An antibody Fv against an IclR-type helix-turn-helix protein

The target is a Burkholderiales protein containing an IclR-type helix-turn-helix domain. The antibody sits over a short loop and the helical surfaces around it. All structures and outcomes here are computed, so every effect on binding is a prediction, not a measurement.

Target sequence: MSEAKYTNDAQQRLLKVVMLLGEDVVTGLTTTQIAKEIGVPASYITRDMENLKTAGWAFQQEETGRWLLGAKAGALGVKVMASIDRAERKISEIRNRYTRNN

Starting Fv: VH: QVQLVQSGAEVKKPGASVKVSCKASGYTFTEYAISWVRQAPGQGLEWMGWIWPVDGDTSYNQKLQGRVTMTTDTSTSTAYMELRSLRSDDTAVYYCARSKTYEVHYFAYWGQGTLVTVSS VL: DIVMTQSPDSLAVSLGERATINCKSSQSILYRANQKFNLTWYQQKPGQPPKLLIYWASTRASGVPDRFSGSGSGTDFTLTISSLQAEDVAVYYCQSRRLDTITFGQGTKLEIK

Predicted structure:
């Protein structure tokens, strides 16, 4: 799979599953559907989803059994946007320093 | 080095069954699916299905559904494809193949092929 | 079901000239997990199993000469042999996977003119 000595197939697969779940945050996917999309056995996805659930990156709807992105995915997006906002404020302060007396 | 070595050629009559073996070596057998692909004389490649040795899960070409069974024996690292109710148009070379990676996308490793002849 | 259609069914090309083989899928074959097109090319010579040439539309397999290249996106893909050599006489197949199904194109026979 990878040429790098430090890559791990299961870790790479977890990231692929997260990206796949981002394609539809309303309906979600069953374990079988995820396995078919990725191209691995369903048993691998069962273990992946347990890990993602424990980490807060996925949750399973009780009524349908479908998996969706967990709160951690949204929280990461919020953290990124907050970081951008802080950078913009700092840039504005720097700009004001040099443009107020023009 | 990954190797897939198949059983020898077979001659069958219509209505019989055939079971082709594919012995794998050079890798951890349970980590990769084994696919079966056949090719009738002068024709193109036709995917028959795959099996995951880790849990025995299969996917079959729906045109062959009901006539094909794929199994594995993890103790001998061997995959099997059985095709039942043979017809003359089942005459083909049968290949086993494994993808390059643990995800099934494309086949980097192929067996040498097994000719199955079905003659009336 | 996805259908993989190759064109032409056969072609003859002079030594040293460019050969072009096309493959069209009936649906997009984008693999969403990595954003690459799941399009594979194989070469098959008489009496031999297929040999992997190109995967992910444009990545050459190990040991495949530089004269082989793949391109395309969406549903339209091309295998190009920039300078045909005698050992390139073969049948070429495209292939993809969608969900739990593998589909091959019907094949393109390449001959020396």
């Amino acid at each position: 799979m990878s040429e790098a000595k430090y890559t791990n197939d299961a870790q790479q697969r977890l990231l692929k599953v997260v990206m796949l779940l981002g394609e539809d945050v309303v309906t979600g996917l069953t374990t079988t559907q995820i396995a078919k999309e990725i191209g691995v056995p369903a048993s691998y996805i069962t273990r992946d989803m347990e890990n993602l659930k424990t980490a807060g990156w996925a949750f399973q709807q009780e009524e349908t059994g479908r998996w969706l992105l967990g709160a951690k995915a949204g929280a990461l997006g919020v953290k990124v946007m907050a970081s951008i906002d802080r950078a913009e404020r700092k840039i504005s302060e720097i700009r004001n320093r040099y443009t107020r007396n023009n | 080095q990954v190797q897939l070595v198949q059983s020898g050629a077979e001659v069958k009559k219509p209505g019989a069954s055939v079971k082709v073996s594919c012995k794998a070596s050079g890798y951890t057998f349970t980590e990769y699916a084994i696919s079966w692909v056949r090719q009738a004389p002068g024709q193109g490649l036709e995917w028959m299905g795959w099996i995951w040795p880790v849990d025995g899960d299969t996917s079959y070409n729906q045109k062959l559904q009901g006539r094909v069974t794929m199994t594995t024996d993890t103790s001998t690292s061997t995959a099997y494809m059985e095709l039942r109710s043979l017809r003359s148009d089942d005459t083909a070379v049968y290949y086993c193949a494994r993808s390059k990676t643990y995800e099934v996308h494309y086949f980097a490793y192929w067996g040498q092929g097994t000719l199955v002849t079905v003659s009336s | 079901d996805i259908v993989m259609t190759q064109s032409p069914d056969s072609l003859a090309v002079s030594l040293g000239e460019r050969a072009t083989i096309n493959c069209k899928s009936s649906q997009s074959i984008l693999y969403r997990a990595n954003q690459k097109f799941n399009l594979t090319w194989y070469q098959q010579k008489p009496g031999q199993p297929p040999k992997l040439l190109i995967y992910w539309a444009s990545t050459r397999a190990s040991g495949v000469p530089d004269r082989f290249s793949g391109s395309g996106s969406g549903t339209d893909f091309t295998l190009t042999i920039s300078s045909l050599q005698a050992e390139d006489v073969a049948v070429y197949y495209c292939q993809s996977r969608r969900l739990d199904t593998i589909t091959f194109g019907q094949g393109t026979k390449l001959e020396i003119k």

Numbering is sequential along each chain. Antibody residues are marked heavy or light, and all others belong to the target.

The loop runs from Gly39 to Pro41. At the start, heavy Trp52 lies against it and heavy Val104 forms a main-chain hydrogen bond with Gly39. Light Arg97 hydrogen-bonds to the backbone of Lys36, Glu37 and Ile38, at the end of the preceding helix. Salt bridges join heavy Glu103 to Lys16 and light Asp100 to Lys36. Each design is compared with its parent, the best design so far.

The first design combines heavy E31D, W52F, Y102E and V104I. Heavy Glu31 grazes Tyr44, heavy Trp52 and Val104 hold the loop, and heavy Tyr102 rests on Asp9, Arg13 and Val40, hydrogen-bonding to the Asp9 backbone. Predicted affinity rises, and this becomes the parent. Heavy Glu102 gives up that bond but forms a salt bridge with Arg13, despite the nearby negative charge of Asp9. Heavy Ile104 keeps the main-chain bond and adds packing on Gly39, heavy Phe52 covers Val40 and Pro41, and heavy Asp31 stays peripheral. The new charge pair and packing may both help, though their effects cannot be separated.

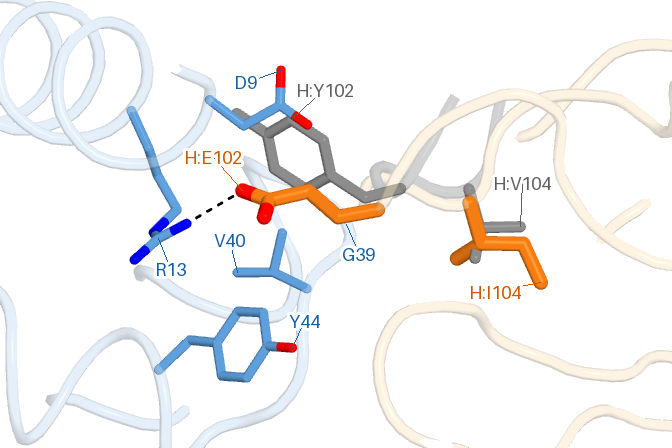
Heavy Y102E and V104I near Asp9, Arg13 and Gly39, with old side chains gray, new ones orange and target residues blue. Throughout, dashed lines are the polar contacts of just the one model drawn; the text follows the consensus of the predictions, so the two can differ.

Light D100G replaces the aspartate that lies against Lys36 and pairs with its charge. Predicted affinity falls. Glycine hardly reaches the lysine, and across the interface heavy Glu102 loses its contacts with Asp9, Arg13 and Tyr44. The light-chain salt bridge probably helps seat the whole Fv.

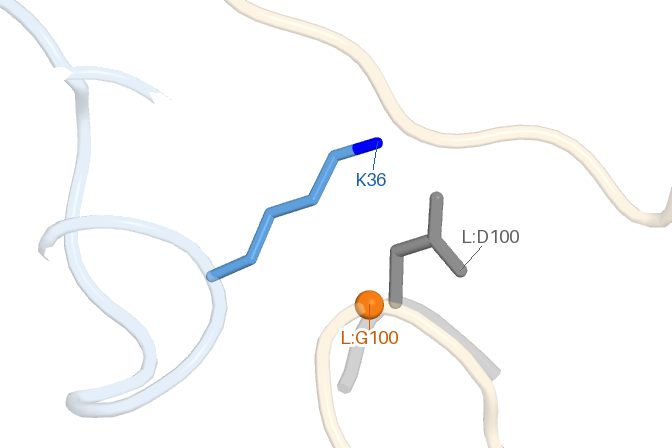
Light D100G beside target Lys36.

Light R98K changes an arginine with no persistent target contact. Predicted affinity is essentially unchanged, and the parent stays. The lysine finds no partner either, as one might expect of a conservative swap outside the contact surface.

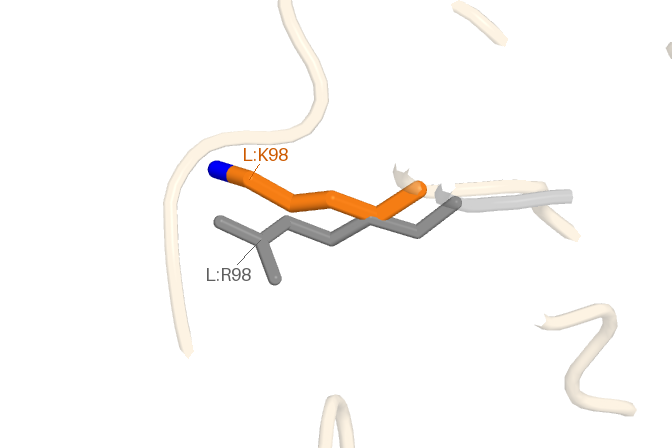
Light R98K, with no target residue near enough to show.

The next design pairs heavy D57L with light A33W. Heavy Asp57 skims Pro41 and Ala42, while light Ala33 touches Lys16. Predicted affinity holds about level, so neither is kept. The leucine packs against Lys36, Pro41 and Ala42, and the tryptophan extends over Lys16, Met19 and Leu20. However, heavy Glu102 loses its bridge to Arg13 and heavy Val54 leaves Tyr44, which may cancel the added hydrophobic contact.

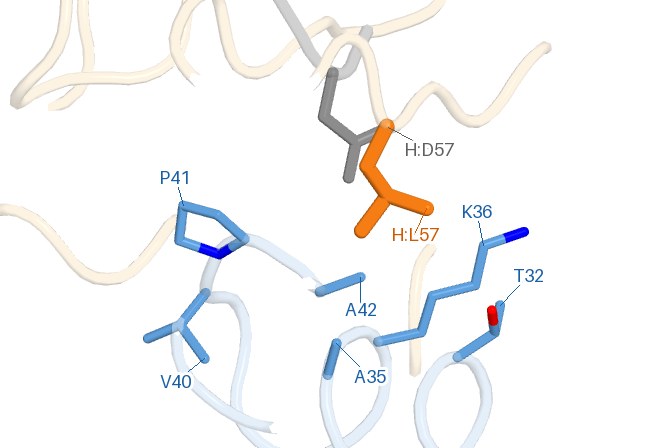
Heavy D57L near target Lys36, Pro41 and Ala42.

Light R97K alters the arginine that, in this parent, hydrogen-bonds to the backbone of Lys36 and Glu37. There is little change in predicted affinity, and the arginine is retained. Lysine makes the same bonds. The C-terminal end of a helix exposes carbonyl oxygens, and either long, positive side chain seems able to cap them.

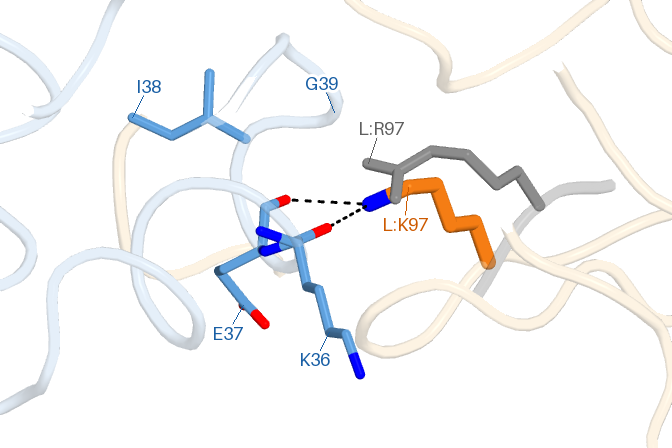
Light R97K beside target Lys36 through Gly39.

Light A33D and D100W come together, replacing the alanine against Lys16 and the aspartate paired with Lys36. Predicted affinity falls sharply. The complex cannot be modelled reliably, so there are no new contacts to read. Trading a salt bridge for a bulky ring is a plausible cause, in line with the glycine result, but light Asp33 may contribute.

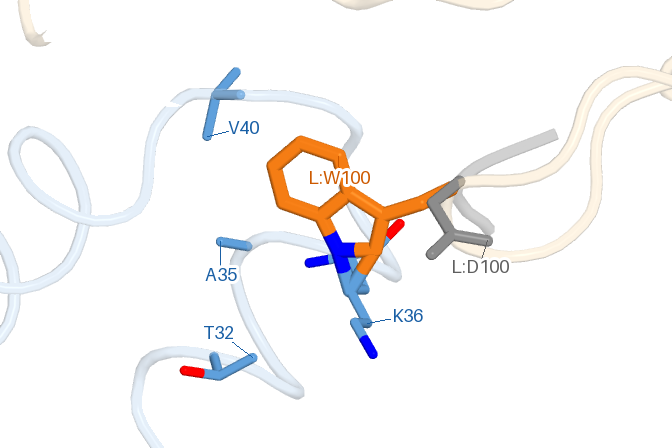
Light D100W near target Thr32, Ala35 and Lys36.

Light R97T puts threonine in place of the arginine bonded to the Lys36 and Glu37 backbone. The result is a steep fall in predicted affinity, with no dependable placement of the Fv. Unlike lysine, threonine is short and neutral, and it probably cannot cap the helix from this distance.

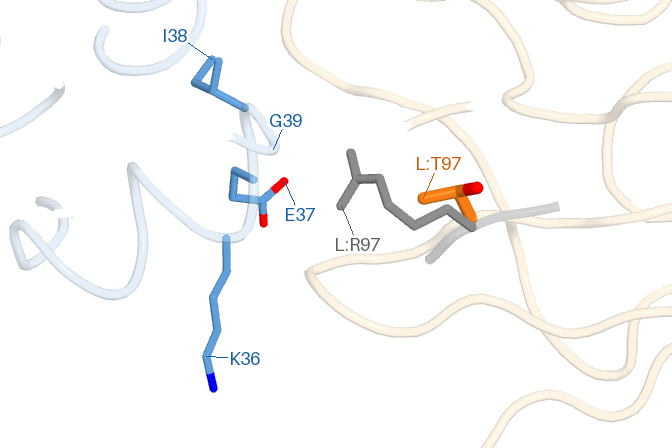
Light R97T with target Lys36, Glu37 and Ile38.

Another design carries heavy D31H, D55E and I104P with light L99F. In the parent, heavy Asp31 brushes Tyr44, heavy Asp55 hydrogen-bonds to Ser43, heavy Ile104 bonds to Gly39, and light Leu99 leans on Lys36 and Glu37. Predicted affinity falls a long way, and the binding geometry is uncertain. Proline is a suspect, since it lacks an amide hydrogen and constrains the backbone that meets Gly39, but it is never tested alone.

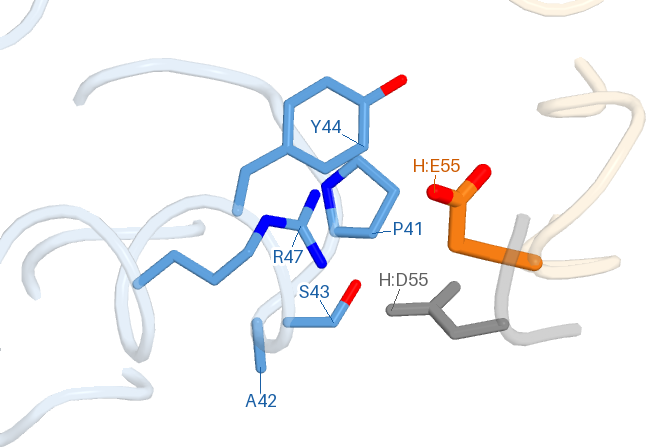
Heavy D55E near target Pro41, Ser43 and Tyr44.

Heavy D31N and I104L are then combined with light Y31R and R97F. The original heavy residues graze Tyr44 and hold Gly39, respectively. Light Tyr31 lies on Ile38 and bonds to its backbone, and light Arg97 caps the helix. Predicted affinity falls heavily, leaving no trustworthy pose. Phenylalanine's side chain cannot donate hydrogen bonds, so losing the cap could be enough, whatever the other mutations do.

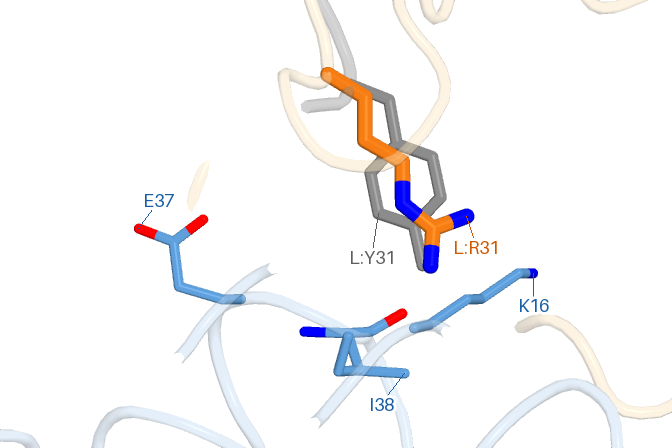
Light Y31R, overlaid on the parent's pose, near target Lys16, Glu37 and Ile38.

Heavy F52Y arrives with light R97T, L99G and D100E. Heavy Phe52 covers Val40 and Pro41, and the three light residues gather around Lys36 and Glu37. This design shows a large fall in predicted affinity and no settled orientation. Light R97T does similar damage alone, so we learn little about its companions.

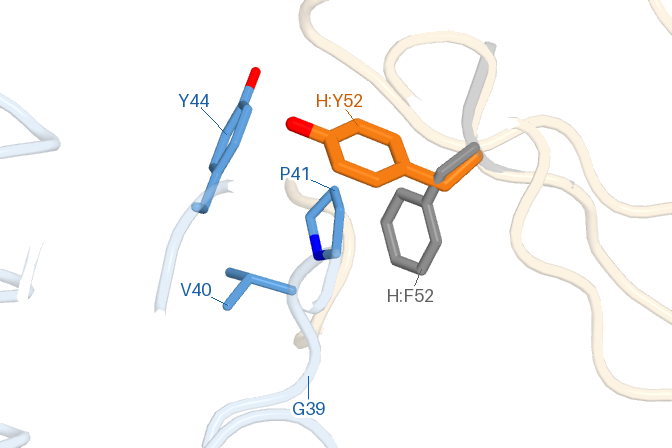
Heavy F52Y, overlaid on the parent's pose, beside target Gly39, Val40 and Pro41.

Light L99M exchanges the leucine resting on Lys36 and Glu37. Predicted affinity barely moves, and the leucine stays. Methionine covers the same residues, suggesting that either nonpolar side chain suits the aliphatic stems of these charged residues.

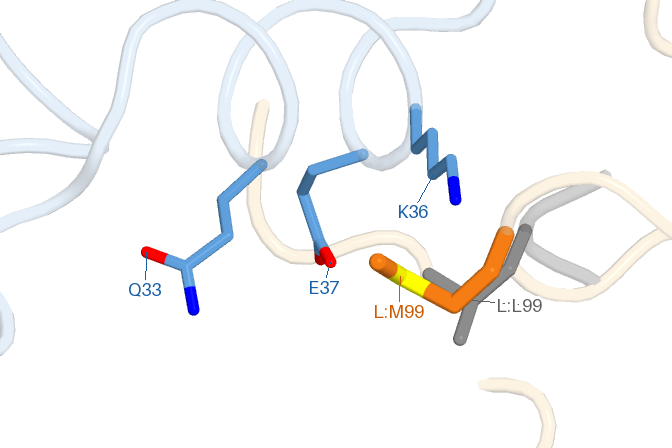
Light L99M near target Gln33, Lys36 and Glu37.

Heavy H105N replaces a histidine in only glancing contact with Ile38. Predicted affinity rises, making this the new parent. The asparagine is just as marginal there, but light Gln35 gains a hydrogen bond to Glu23 and heavy Glu102 settles against Val40, while heavy Asp55 loses some contact with Ser43. Local contacts do not explain the gain; the smaller residue may let the loops adjust.

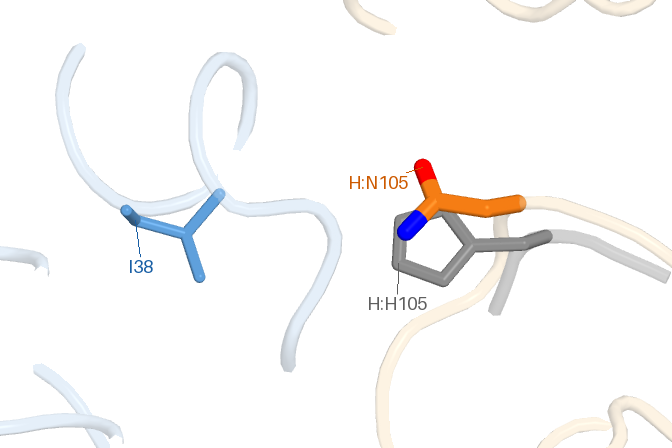
Heavy H105N beside target Ile38.

Light R97V changes the arginine that now bonds to the backbone of Ile38 as well as Lys36 and Glu37. Predicted affinity falls far below the parent's, and no convincing complex emerges. Valine offers no reach, charge or side-chain donor, which fits the capping interpretation.

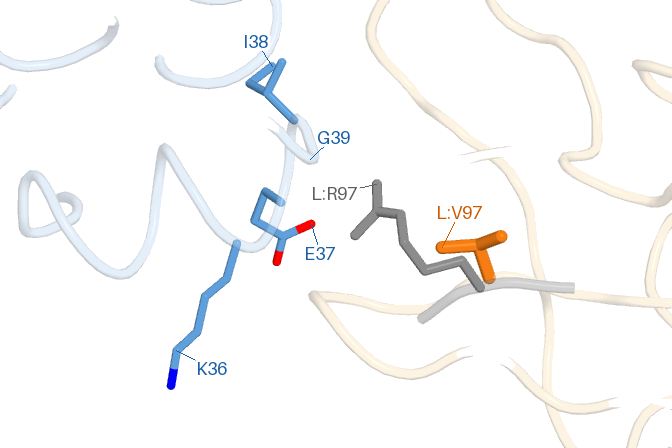
Light R97V, overlaid on the parent's pose, beside target Lys36 through Gly39.

Heavy K100L and E102S are made together. Heavy Lys100 has no stable target contact, whereas heavy Glu102 bridges to Arg13 and touches Asp9, Val40 and Tyr44. Here predicted affinity falls. The leucine remains unengaged, and the serine hydrogen-bonds to Asp9 but gives up the bridge and packing. That loss probably outweighs any relief of repulsion, although an indirect effect of the leucine is possible.

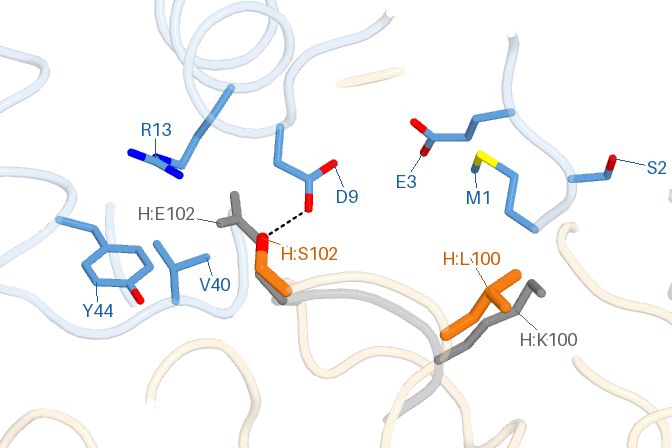
Heavy E102S and K100L with target Asp9, Arg13, Val40 and Tyr44.

Light Y31F and L99A trim the tyrosine bonded to the Ile38 backbone and the leucine against Lys36 and Glu37. A fall in predicted affinity follows. Phenylalanine still lies on Ile38 but lacks the bonding hydroxyl, and alanine scarcely reaches the helix. Either loss, or both, could be responsible.

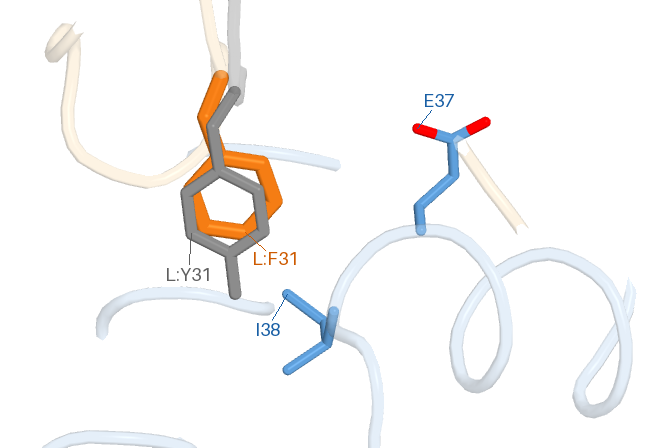
Light Y31F beside target Glu37 and Ile38.

Heavy E103D is paired with light K36E. Heavy Glu103 bridges to Lys16 and contacts Ile38 and Val40, while light Lys36 makes no lasting contact with the target. Predicted affinity rises, and both mutations are kept. The shorter aspartate preserves the bridge and now lies against Gly39, light Glu36 has no steady partner, and heavy Asp55 loses its bond to Ser43. A better fit at the loop or a longer-range charge effect might be at work, but the contacts do not settle it.

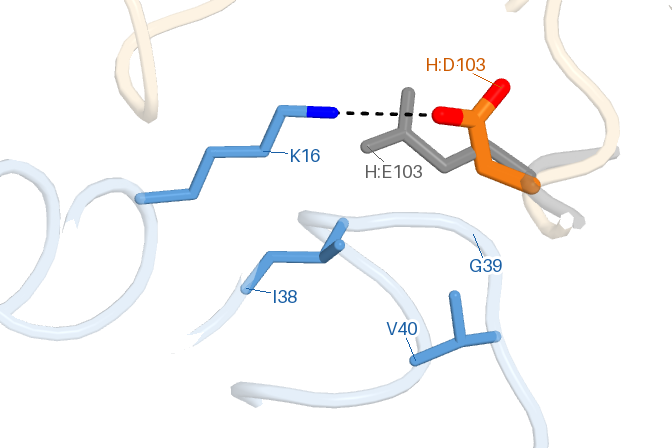
Heavy E103D among target Lys16, Ile38, Gly39 and Val40.

That design is the best of the run, carrying heavy E31D, W52F, Y102E, E103D, V104I and H105N with light K36E. Its predicted affinity is far above that of the starting Fv, and its interface is modelled with moderate confidence.

Final Fv: VH: QVQLVQSGAEVKKPGASVKVSCKASGYTFTDYAISWVRQAPGQGLEWMGWIFPVDGDTSYNQKLQGRVTMTTDTSTSTAYMELRSLRSDDTAVYYCARSKTEDINYFAYWGQGTLVTVSS VL: DIVMTQSPDSLAVSLGERATINCKSSQSILYRANQEFNLTWYQQKPGQPPKLLIYWASTRASGVPDRFSGSGSGTDFTLTISSLQAEDVAVYYCQSRRLDTITFGQGTKLEIK

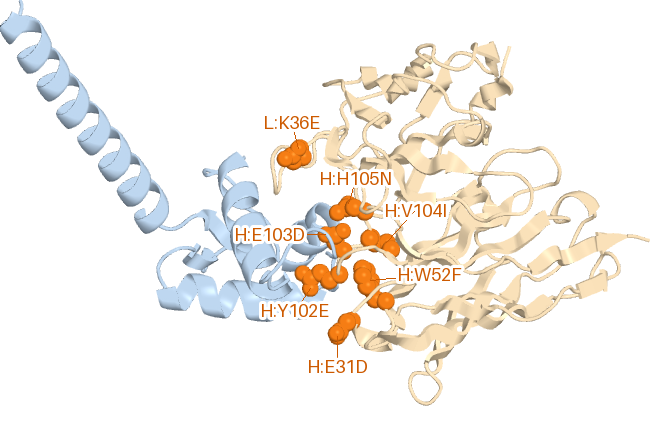
The final complex, with the target pale blue, the Fv pale orange and side chains that differ from the start as orange spheres.

The predictions favor, most clearly, a long, positive hydrogen-bond donor at light 97, arginine or lysine, to cap the helix ending at Ile38. Around it they favor tyrosine at light 31, leucine or methionine at light 99, and aspartate at light 100 facing target Lys36. On the heavy side, the preferred design has acidic residues at 102 and 103 for Arg13 and Lys16, an aromatic ring at 52 over Val40 and Pro41, and isoleucine at 104 with its backbone bonded to Gly39, though these choices were tested only in combinations. Asparagine is favored over histidine at heavy 105. The models argue against short or nonpolar residues at light 97, against removing the acidic partners of the target's basic residues and, more tentatively, against proline at heavy 104. Extra hydrophobic bulk at the rim brings no predicted gain in the design where it comes with a lost salt bridge.